Client: The target is a DUF2190 family protein.

Target sequence: MAQTSKDRNTPMMDGKLLRLPMAAGVTIPAGTIVMVSNGDGMAYGVANSSMVAVGRAEESKQNSGAAGSEFVLVRRGKAFKWDNSPNDPITATALCRPCYVQDNQTVRLGSLNGQLPLAGTIIQIDPDGVWVQM

Starting binder: DDPEEDAEMAALMRMLLNIAAKNGKFDTYVGLMVKQYKKDIKDGDEEEAEYWREQLAMFKEAAAEVRAAMQ

Predicted structure:
């Protein structure tokens, strides 16, 4: 699967809401995985090293200004259904193990030697996606 | 409220505050967050405003803990 610039209809269960300040120039589509960088503590819509996934975007948000000028609403602490990576697929033997963010809508089994953000714990694998506790 | 869920949220708040502190932006980050919490409280209905008041209170407690550790 690929990075998306369009809003995503991501199924969810219950969770808690938080507000996160966005990095400068960032657009985060609704329903996608939100990352926070250890480099600046700001929210991003892409997976890079030294980041952690924090949940699912509840709204589409664009920050065309300086870092922290806009805040994205994020839901976390519950399970969300993401696309399963065709390149490093998650299978039943990985239940209850960690998985990693490939892009803003796709999770995978391996971390590329710790370079990809931890997404969460694999709790269910369906033919059309993977439920991840975030 | 679920105590385990509150502890997880507080731990996340501390992680984010520690990142801001390491980057020399602790006070800026706290100011941004408090401003946004107050906006969400003002904009919300009674239930939403209560939720964000609880989050703001938890955030202020986490910020005090991180600030004390910076000494």
């Amino acid at each position: 699967m690929a990075q998306t610039s369009k809003d995503r209809n991501t199924p969810m269960m219950d969770g808690k809401l938080l507000r996160l300040p966005m990095a400068a120039g960032v657009t985060i589509p609704a329903g996608t995985i939100v990352m926070v960088s250890n480099g600046d503590g700001m929210a991003y819509g892409v997976a890079n090293s030294s980041m952690v996934a924090v949940g699912r975007a509840e709204e589409s948000k664009q920050n065309s200004g300086a870092a922290g000028s806009e805040f994205v609403l994020v839901r976390r602490g519950k399970a969300f259904k993401w696309d399963n990576s065709p390149n490093d697929p998650i299978t039943a033997t990985a239940l209850c193990r960690p998985c990693y963010v490939q892009d803003n809508q796709t999770v995978r089994l391996g971390s590329l030697n710790g370079q990809l953000p931890l997404a969460g714990t694999i709790i269910q694998i369906d033919p059309d996606g993977v439920w991840v506790q975030m | 409220d679920d105590p385990e869920e509150d502890a997880e949220m507080a731990a996340l708040m501390r992680m984010l505050l520690n990142i801001a502190a390491k980057n020399g932006k602790f006070d800026t980050y706290v100011g941004l967050m408090v401003k946004q919490y107050k906006k969400d409280i003002k904009d919300g209905d009674e239930e939403e405003a209560e939720y964000w008041r609880e989050q703001l209170a938890m955030f202020k407690e986490a910020a005090a803990e991180v600030r004390a550790a910076m000494q």

Consultant: All structures and binding changes discussed here are computational predictions, not experimental observations.

Client: The first mutant is Trp52→Gly. In the starting binder, our reference, this helix 3 tryptophan rests against the target's Leu17, Leu18, Arg19 and Leu73.

Consultant: Predicted affinity falls. Glycine keeps no stable contact with the target, so the likely cost in this design is uncovering the strand surface beneath the ring. The reference stays.

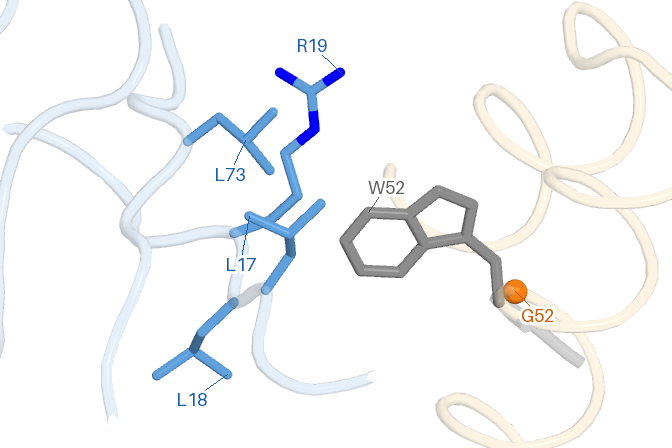
Trp52→Gly, with the old side chain in gray, the new residue in orange, and target Leu17, Leu18, Arg19 and Leu73 in blue. Here and below, any dashes link polar atoms that lie close in one sampled model; only those that persist from model to model count as bonds in the text.

Client: What about Glu5→Arg in helix 1? The glutamate touches target Lys16 and forms a salt bridge with target Lys78.

Consultant: The prediction is about level, so the replacement is not kept. Arginine still touches Lys16 and trades the salt bridge for a hydrogen bond to the backbone of target Gly77, which may compensate.

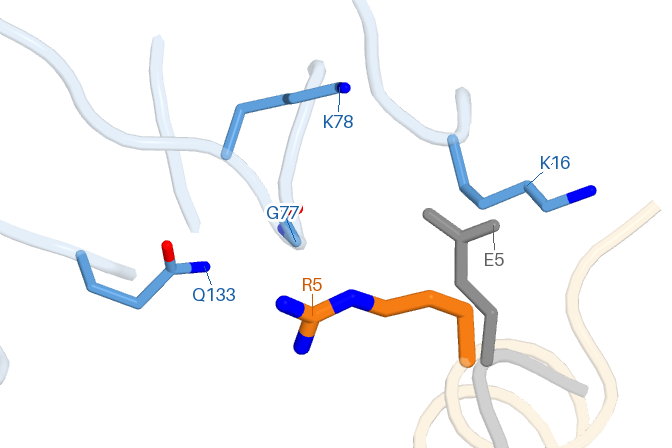
Glu5→Arg beside target Lys16, Gly77, Lys78 and Gln133.

Client: Next is Asp40→Ser in helix 2, where the aspartate lies against target Arg19 and pairs with its charge.

Consultant: That is expected to hurt. Serine has no lasting target contact, and the binder's Gln36 and Tyr51 lose their holds on target Arg19 and Leu17, respectively. Binder Glu48 picks up a salt bridge to Arg19 and binder Tyr29 engages target Gly41, but these apparently cannot replace the original arrangement.

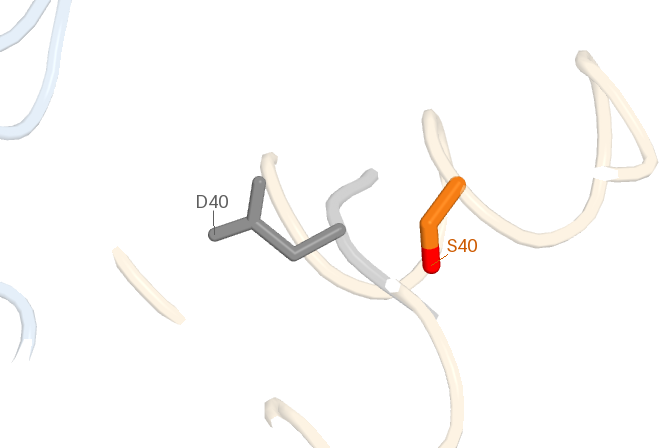
Asp40→Ser, with the old binder overlaid on the new pose and no target residue near enough to draw.

Client: And Glu5→Asp, shortening the side chain that meets target Lys16 and Lys78?

Consultant: Predicted affinity hardly moves. Aspartate keeps the Lys16 contact without the Lys78 salt bridge. Both replacements at this position give up that bridge, which suggests it contributes little.

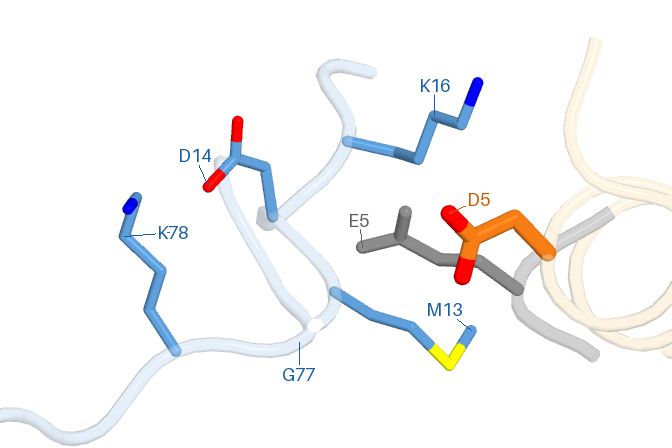
Glu5→Asp near target Met13, Asp14, Lys16, Gly77 and Lys78.

Client: How about Leu16→Ala with Tyr51→Gln? Binder Leu16, in helix 1, touches target Val36. Binder Tyr51, in helix 3, leans on target Leu17 and hydrogen-bonds to its backbone.

Consultant: The pair comes out far behind in the prediction. Alanine only grazes target Gly41, and glutamine only grazes Leu17. Losing nonpolar packing and a backbone hydrogen bond probably outweighs the contacts gained elsewhere, though neither replacement can be blamed individually.

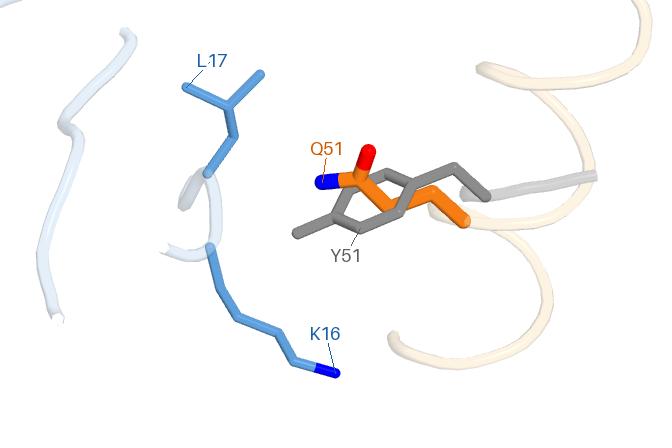
Tyr51→Gln beside target Lys16 and Leu17.

Client: What does Leu32→Gln do? This helix 2 leucine sits against target Gly68 and Phe71.

Consultant: It makes little predicted difference. Glutamine reaches the same residues, so the position seems to accept a polar side chain of similar size. Helix 1 contacts shuffle, with binder Leu16 leaving target Val36 and binder Ile19 reaching target Asp40. The starting binder remains the reference.

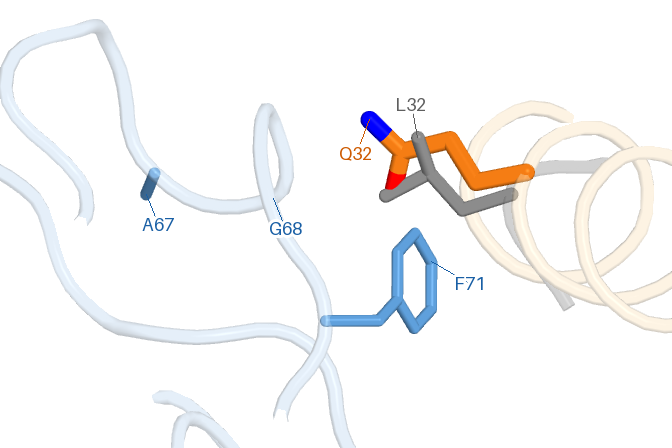
Leu32→Gln with target Ala67, Gly68 and Phe71.

Client: Then Tyr29→Lys, also in helix 2, where the ring lies on target Pro21.

Consultant: The predicted loss is large. The mutant cannot be placed on the target with confidence, so its contacts are unknown. Aromatic rings fit well against proline, and a flexible, charged lysine is probably a poor substitute.

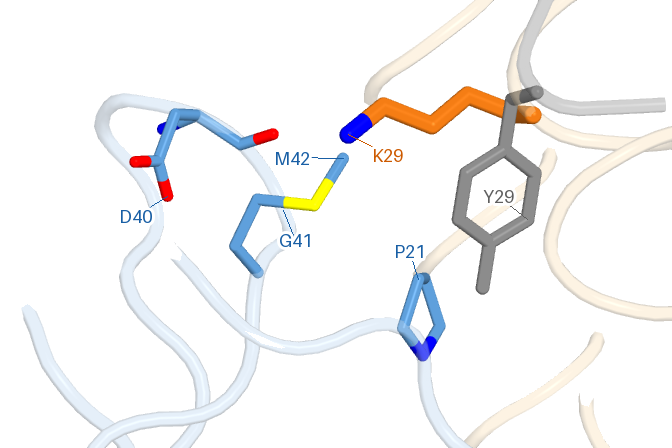
Tyr29→Lys overlaid on the earlier design's pose, with target Pro21, Asp40, Gly41 and Met42.

Client: What about Tyr37→Leu? This helix 2 tyrosine has no consistent contact with the target.

Consultant: Predicted affinity rises, and this mutant becomes the reference. Leucine makes no consistent contact either, and the only addition is between binder Glu5 and target Met13. The contacts do not really explain the gain, although leucine might stabilize the helix or its fit within the binder.

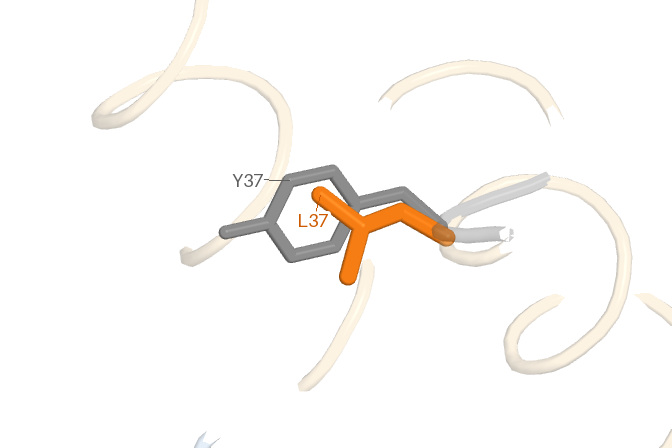
Tyr37→Leu, with no target residue close enough to show.

Client: Now Tyr29→Val with Trp52→Asp. In this reference, the tyrosine touches target Pro21 and Met42, and the tryptophan touches target Leu17, Arg19 and Leu73.

Consultant: Together they are expected to hurt badly. Valine just brushes Met42, and aspartate has no stable partner on the target. Stripping aromatic surface from both helices at once is the likely cause, but the shares cannot be separated.

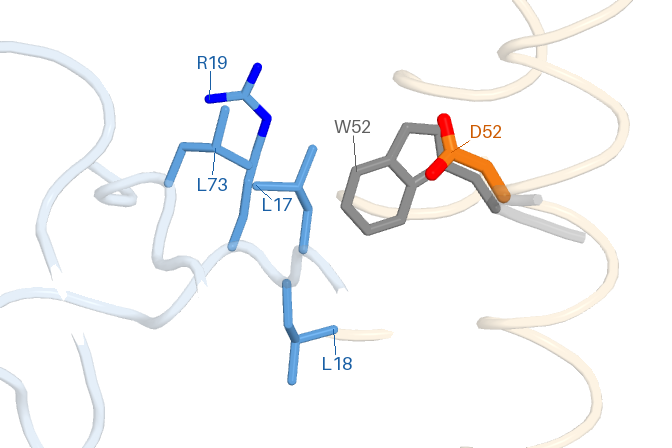
Trp52→Asp with target Leu17, Leu18, Arg19 and Leu73.

Client: And Asp1→Ser with Trp52→Phe? The aspartate is at the binder's loop end, without steady target contact, while the tryptophan covers target Leu17, Arg19 and Leu73.

Consultant: This mutant comes out behind in the prediction. Serine stays off the target, and phenylalanine only skims Arg19 and Leu73. The smaller ring may fit the patch poorly, though this pair does not isolate it.

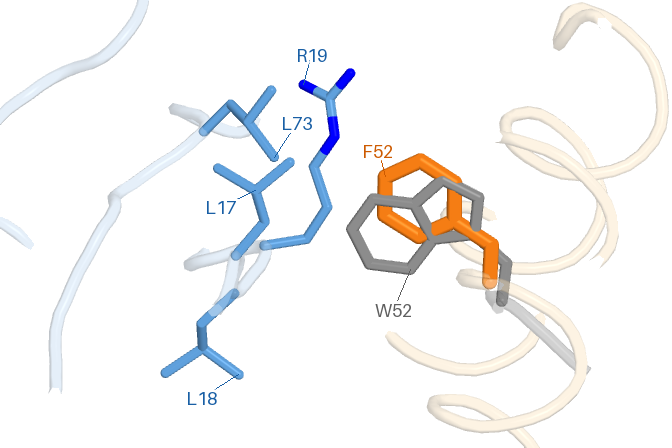
Trp52→Phe with target Leu17, Leu18, Arg19 and Leu73.

Client: What happens with Gln55→Tyr? The helix 3 glutamine only just reaches target Leu17.

Consultant: The prediction is essentially unchanged, and the reference holds. Tyrosine settles on target Leu18 and hydrogen-bonds to the backbone of target Arg19. However, binder Leu12 and Leu16 let go of target Arg76 and Val36, respectively, so gains and losses may cancel.

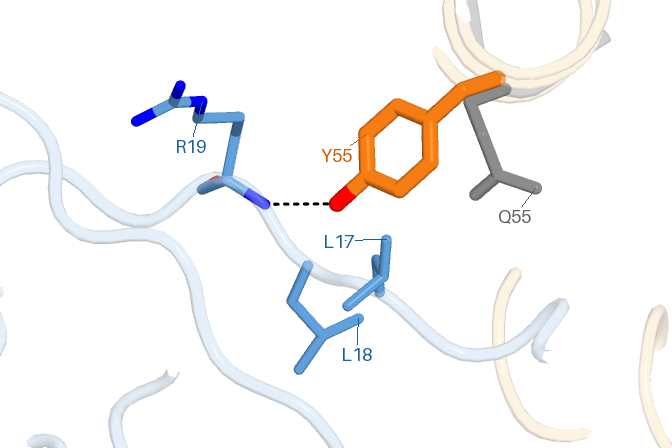
Gln55→Tyr alongside target Leu17, Leu18 and Arg19.

Client: Next is Lys22→Phe in helix 1, where the lysine lightly touches target Asn38.

Consultant: Predicted affinity falls sharply. Phenylalanine finds no steady contact, the binder shifts on the target, and binder Met33 parts from target Phe71. A nonpolar ring may be unsuitable next to this polar target loop.

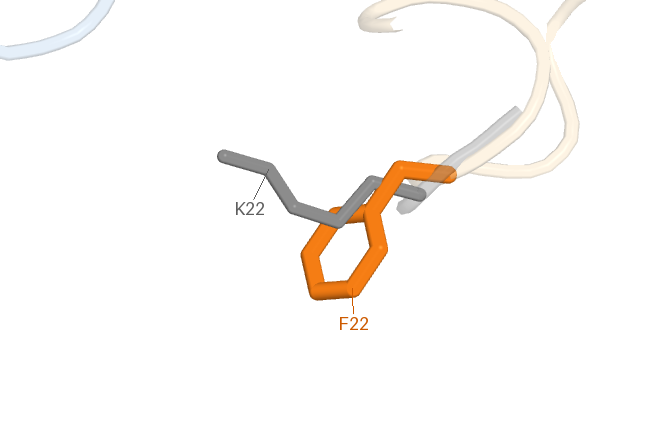
Lys22→Phe, with the old binder overlaid on the new pose and no target residue within drawing range.

Client: And Lys22→Ile, at that same spot by target Asn38?

Consultant: Again there is a large predicted loss. Isoleucine does not engage the target, yet contacts are gained elsewhere, so the contacts leave the drop unexplained. The two mutants suggest that lysine's charge or polarity matters more than its light touch implies.

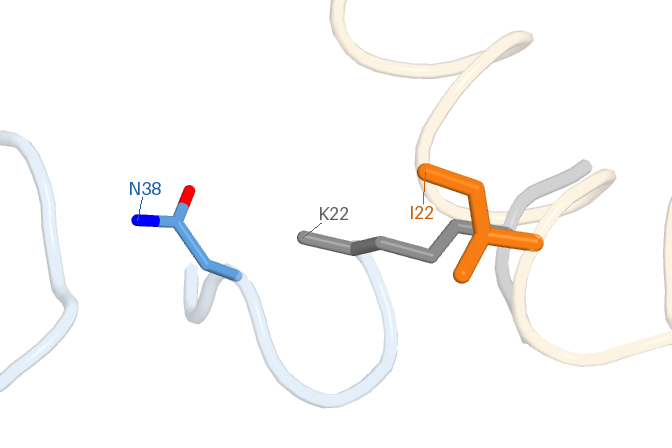
Lys22→Ile near target Asn38.

Client: What does Trp52→Gly do now that the reference carries Leu37? It removes the ring from target Leu17, Arg19 and Leu73.

Consultant: This time the prediction is about even, and tryptophan stays. Glycine again has no stable contact, but binder Met9 and Met33 move onto target Leu18, while binder Gln55 hydrogen-bonds to the backbone of target Leu17. That rearrangement may compensate, despite lost packing on target Phe71. A replacement's cost can evidently depend on its background.

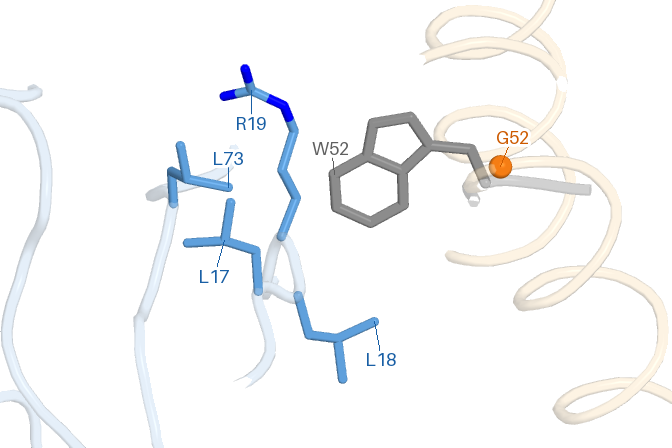
Trp52→Gly with target Leu17, Leu18, Arg19 and Leu73.

Client: How about Glu8→Asp with Gln36→Trp? The helix 1 glutamate forms a salt bridge with target Arg76, and the helix 2 glutamine lies against target Arg19 and Phe71.

Consultant: The combination is expected to hurt a great deal. Aspartate preserves the bridge and the new tryptophan touches Phe71, but neither it nor binder Trp52 now rests on Arg19. Disturbed packing around that arginine is a plausible cause, though either replacement could contribute.

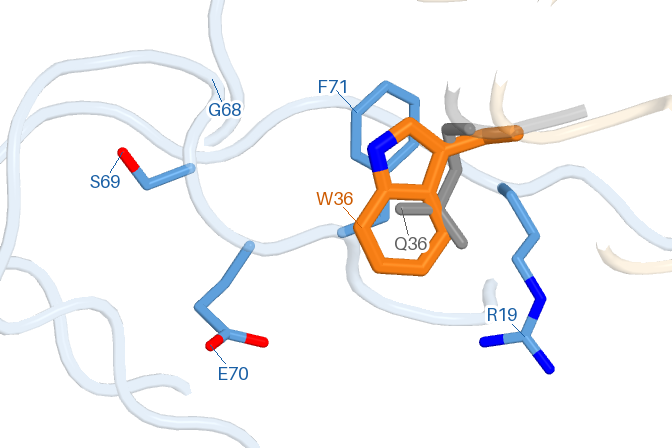
Gln36→Trp among target Arg19, Gly68, Ser69, Glu70 and Phe71.

Client: Then Asp1→Ser with Leu12→Phe. The aspartate has no regular target contact, and the helix 1 leucine touches target Leu18 and Arg76.

Consultant: This is a predicted gain, and both replacements enter the reference. Phenylalanine keeps the leucine's partners and adds target Val54, while binder Trp52 trades target Arg19 for Leu18. Serine remains off the target. Fuller coverage of the nonpolar strand surface is the likeliest explanation, but phenylalanine is not tested alone.

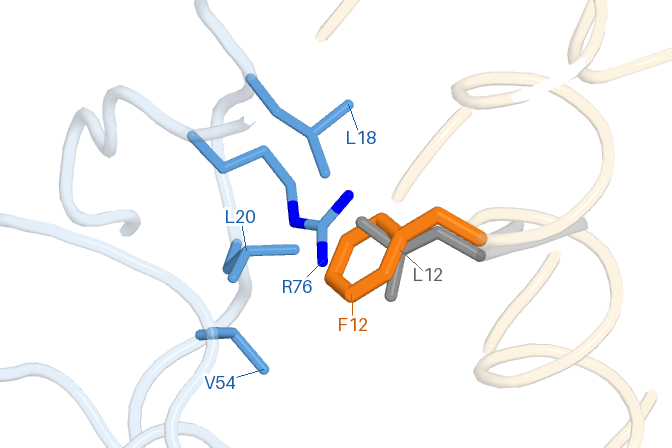
Leu12→Phe against target Leu18, Leu20, Val54 and Arg76.

Client: What about Gln36→Trp by itself? The glutamine still meets target Arg19 and Phe71.

Consultant: Predicted affinity falls. Tryptophan contacts target Glu70 and Phe71 but leaves Arg19, as it does in the double mutant. The slimmer, polar glutamine probably fits better beside the arginine.

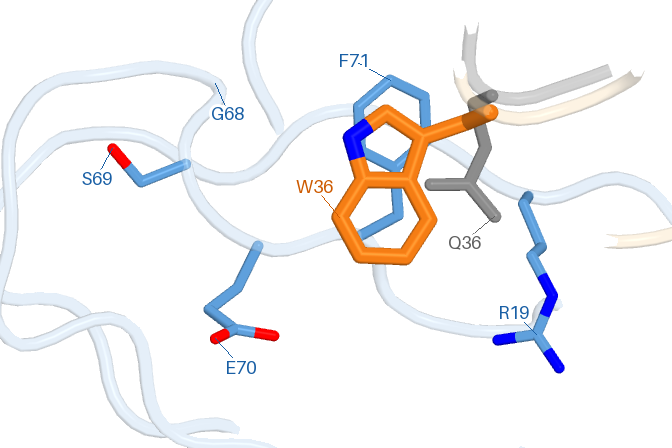
Gln36→Trp near target Arg19, Glu70 and Phe71.

Client: And Gln55→Leu, where the glutamine now brushes target Leu17 and Leu18?

Consultant: It comes out ahead in the prediction and becomes the reference. Leucine touches the same pair just as lightly, while binder Met33 moves from target Phe71 to Leu18. A nonpolar, helix-friendly side chain may suit these neighbors, but the contacts offer no clear explanation.

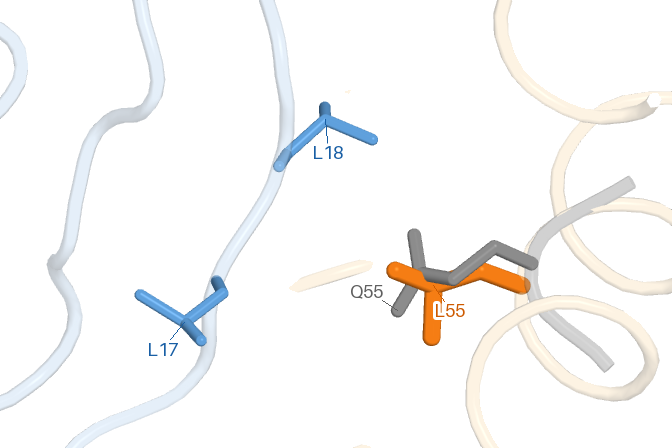
Gln55→Leu beside target Leu17 and Leu18.

Client: What does Tyr29→Phe do to the ring that lies on target Pro21 and Met42?

Consultant: Predicted affinity holds roughly steady, so tyrosine stays. Phenylalanine retains Pro21 and loses Met42. Set beside the lysine mutant, this suggests that the ring matters more than its hydroxyl.

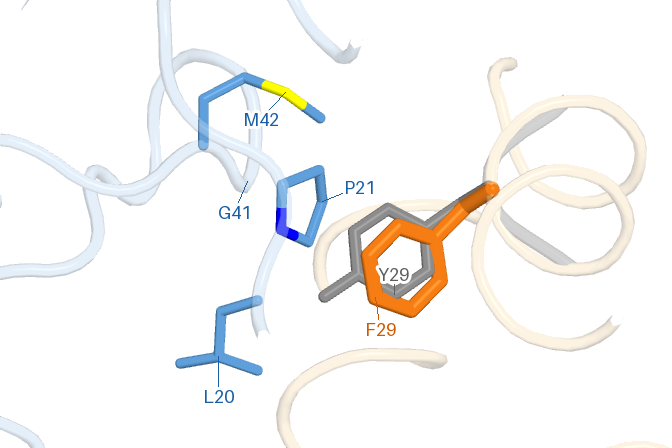
Tyr29→Phe with target Leu20, Pro21, Gly41 and Met42.

Client: Which design is best overall?

Consultant: The one carrying Asp1→Ser, Leu12→Phe, Tyr37→Leu and Gln55→Leu. It comes out far ahead of the start in the prediction, with a confidently modelled interface.

Its sequence: SDPEEDAEMAAFMRMLLNIAAKNGKFDTYVGLMVKQLKKDIKDGDEEEAEYWRELLAMFKEAAAEVRAAMQ

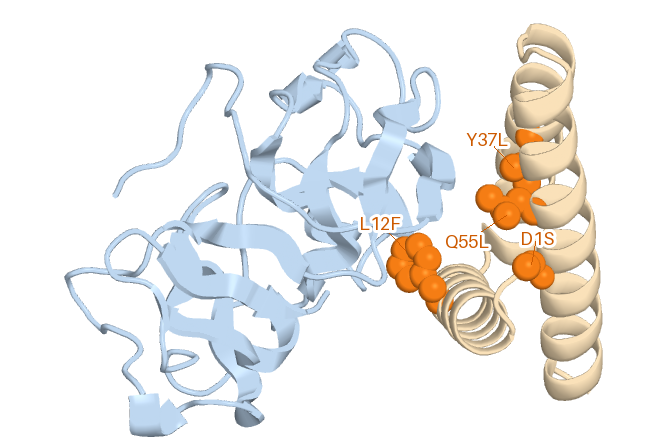
The whole final complex, with the target pale blue, the binder pale orange and the side chains that differ from the start as orange spheres.

Client: So what does this target want from a binder?

Consultant: The predictions favor nonpolar coverage of its strands. That means binder Phe12 over target Leu18, Leu20 and Val54, an aromatic ring at binder position 29 on target Pro21, and binder Trp52 over target Leu17, Leu18 and Leu73, although one background tolerates losing that tryptophan. Around these, they favor binder Gln36 and Asp40 at target Arg19, with lysine at binder position 22 and leucines at 37 and 55. Binder Leu16 and Tyr51 are best kept, though they are tested only together.

Binder positions 5 and 32 tolerate the replacements tried. In the binder, the predictions argue against nonpolar side chains at 22, lysine at 29, bulky tryptophan at 36 and giving up the negative charge at 40.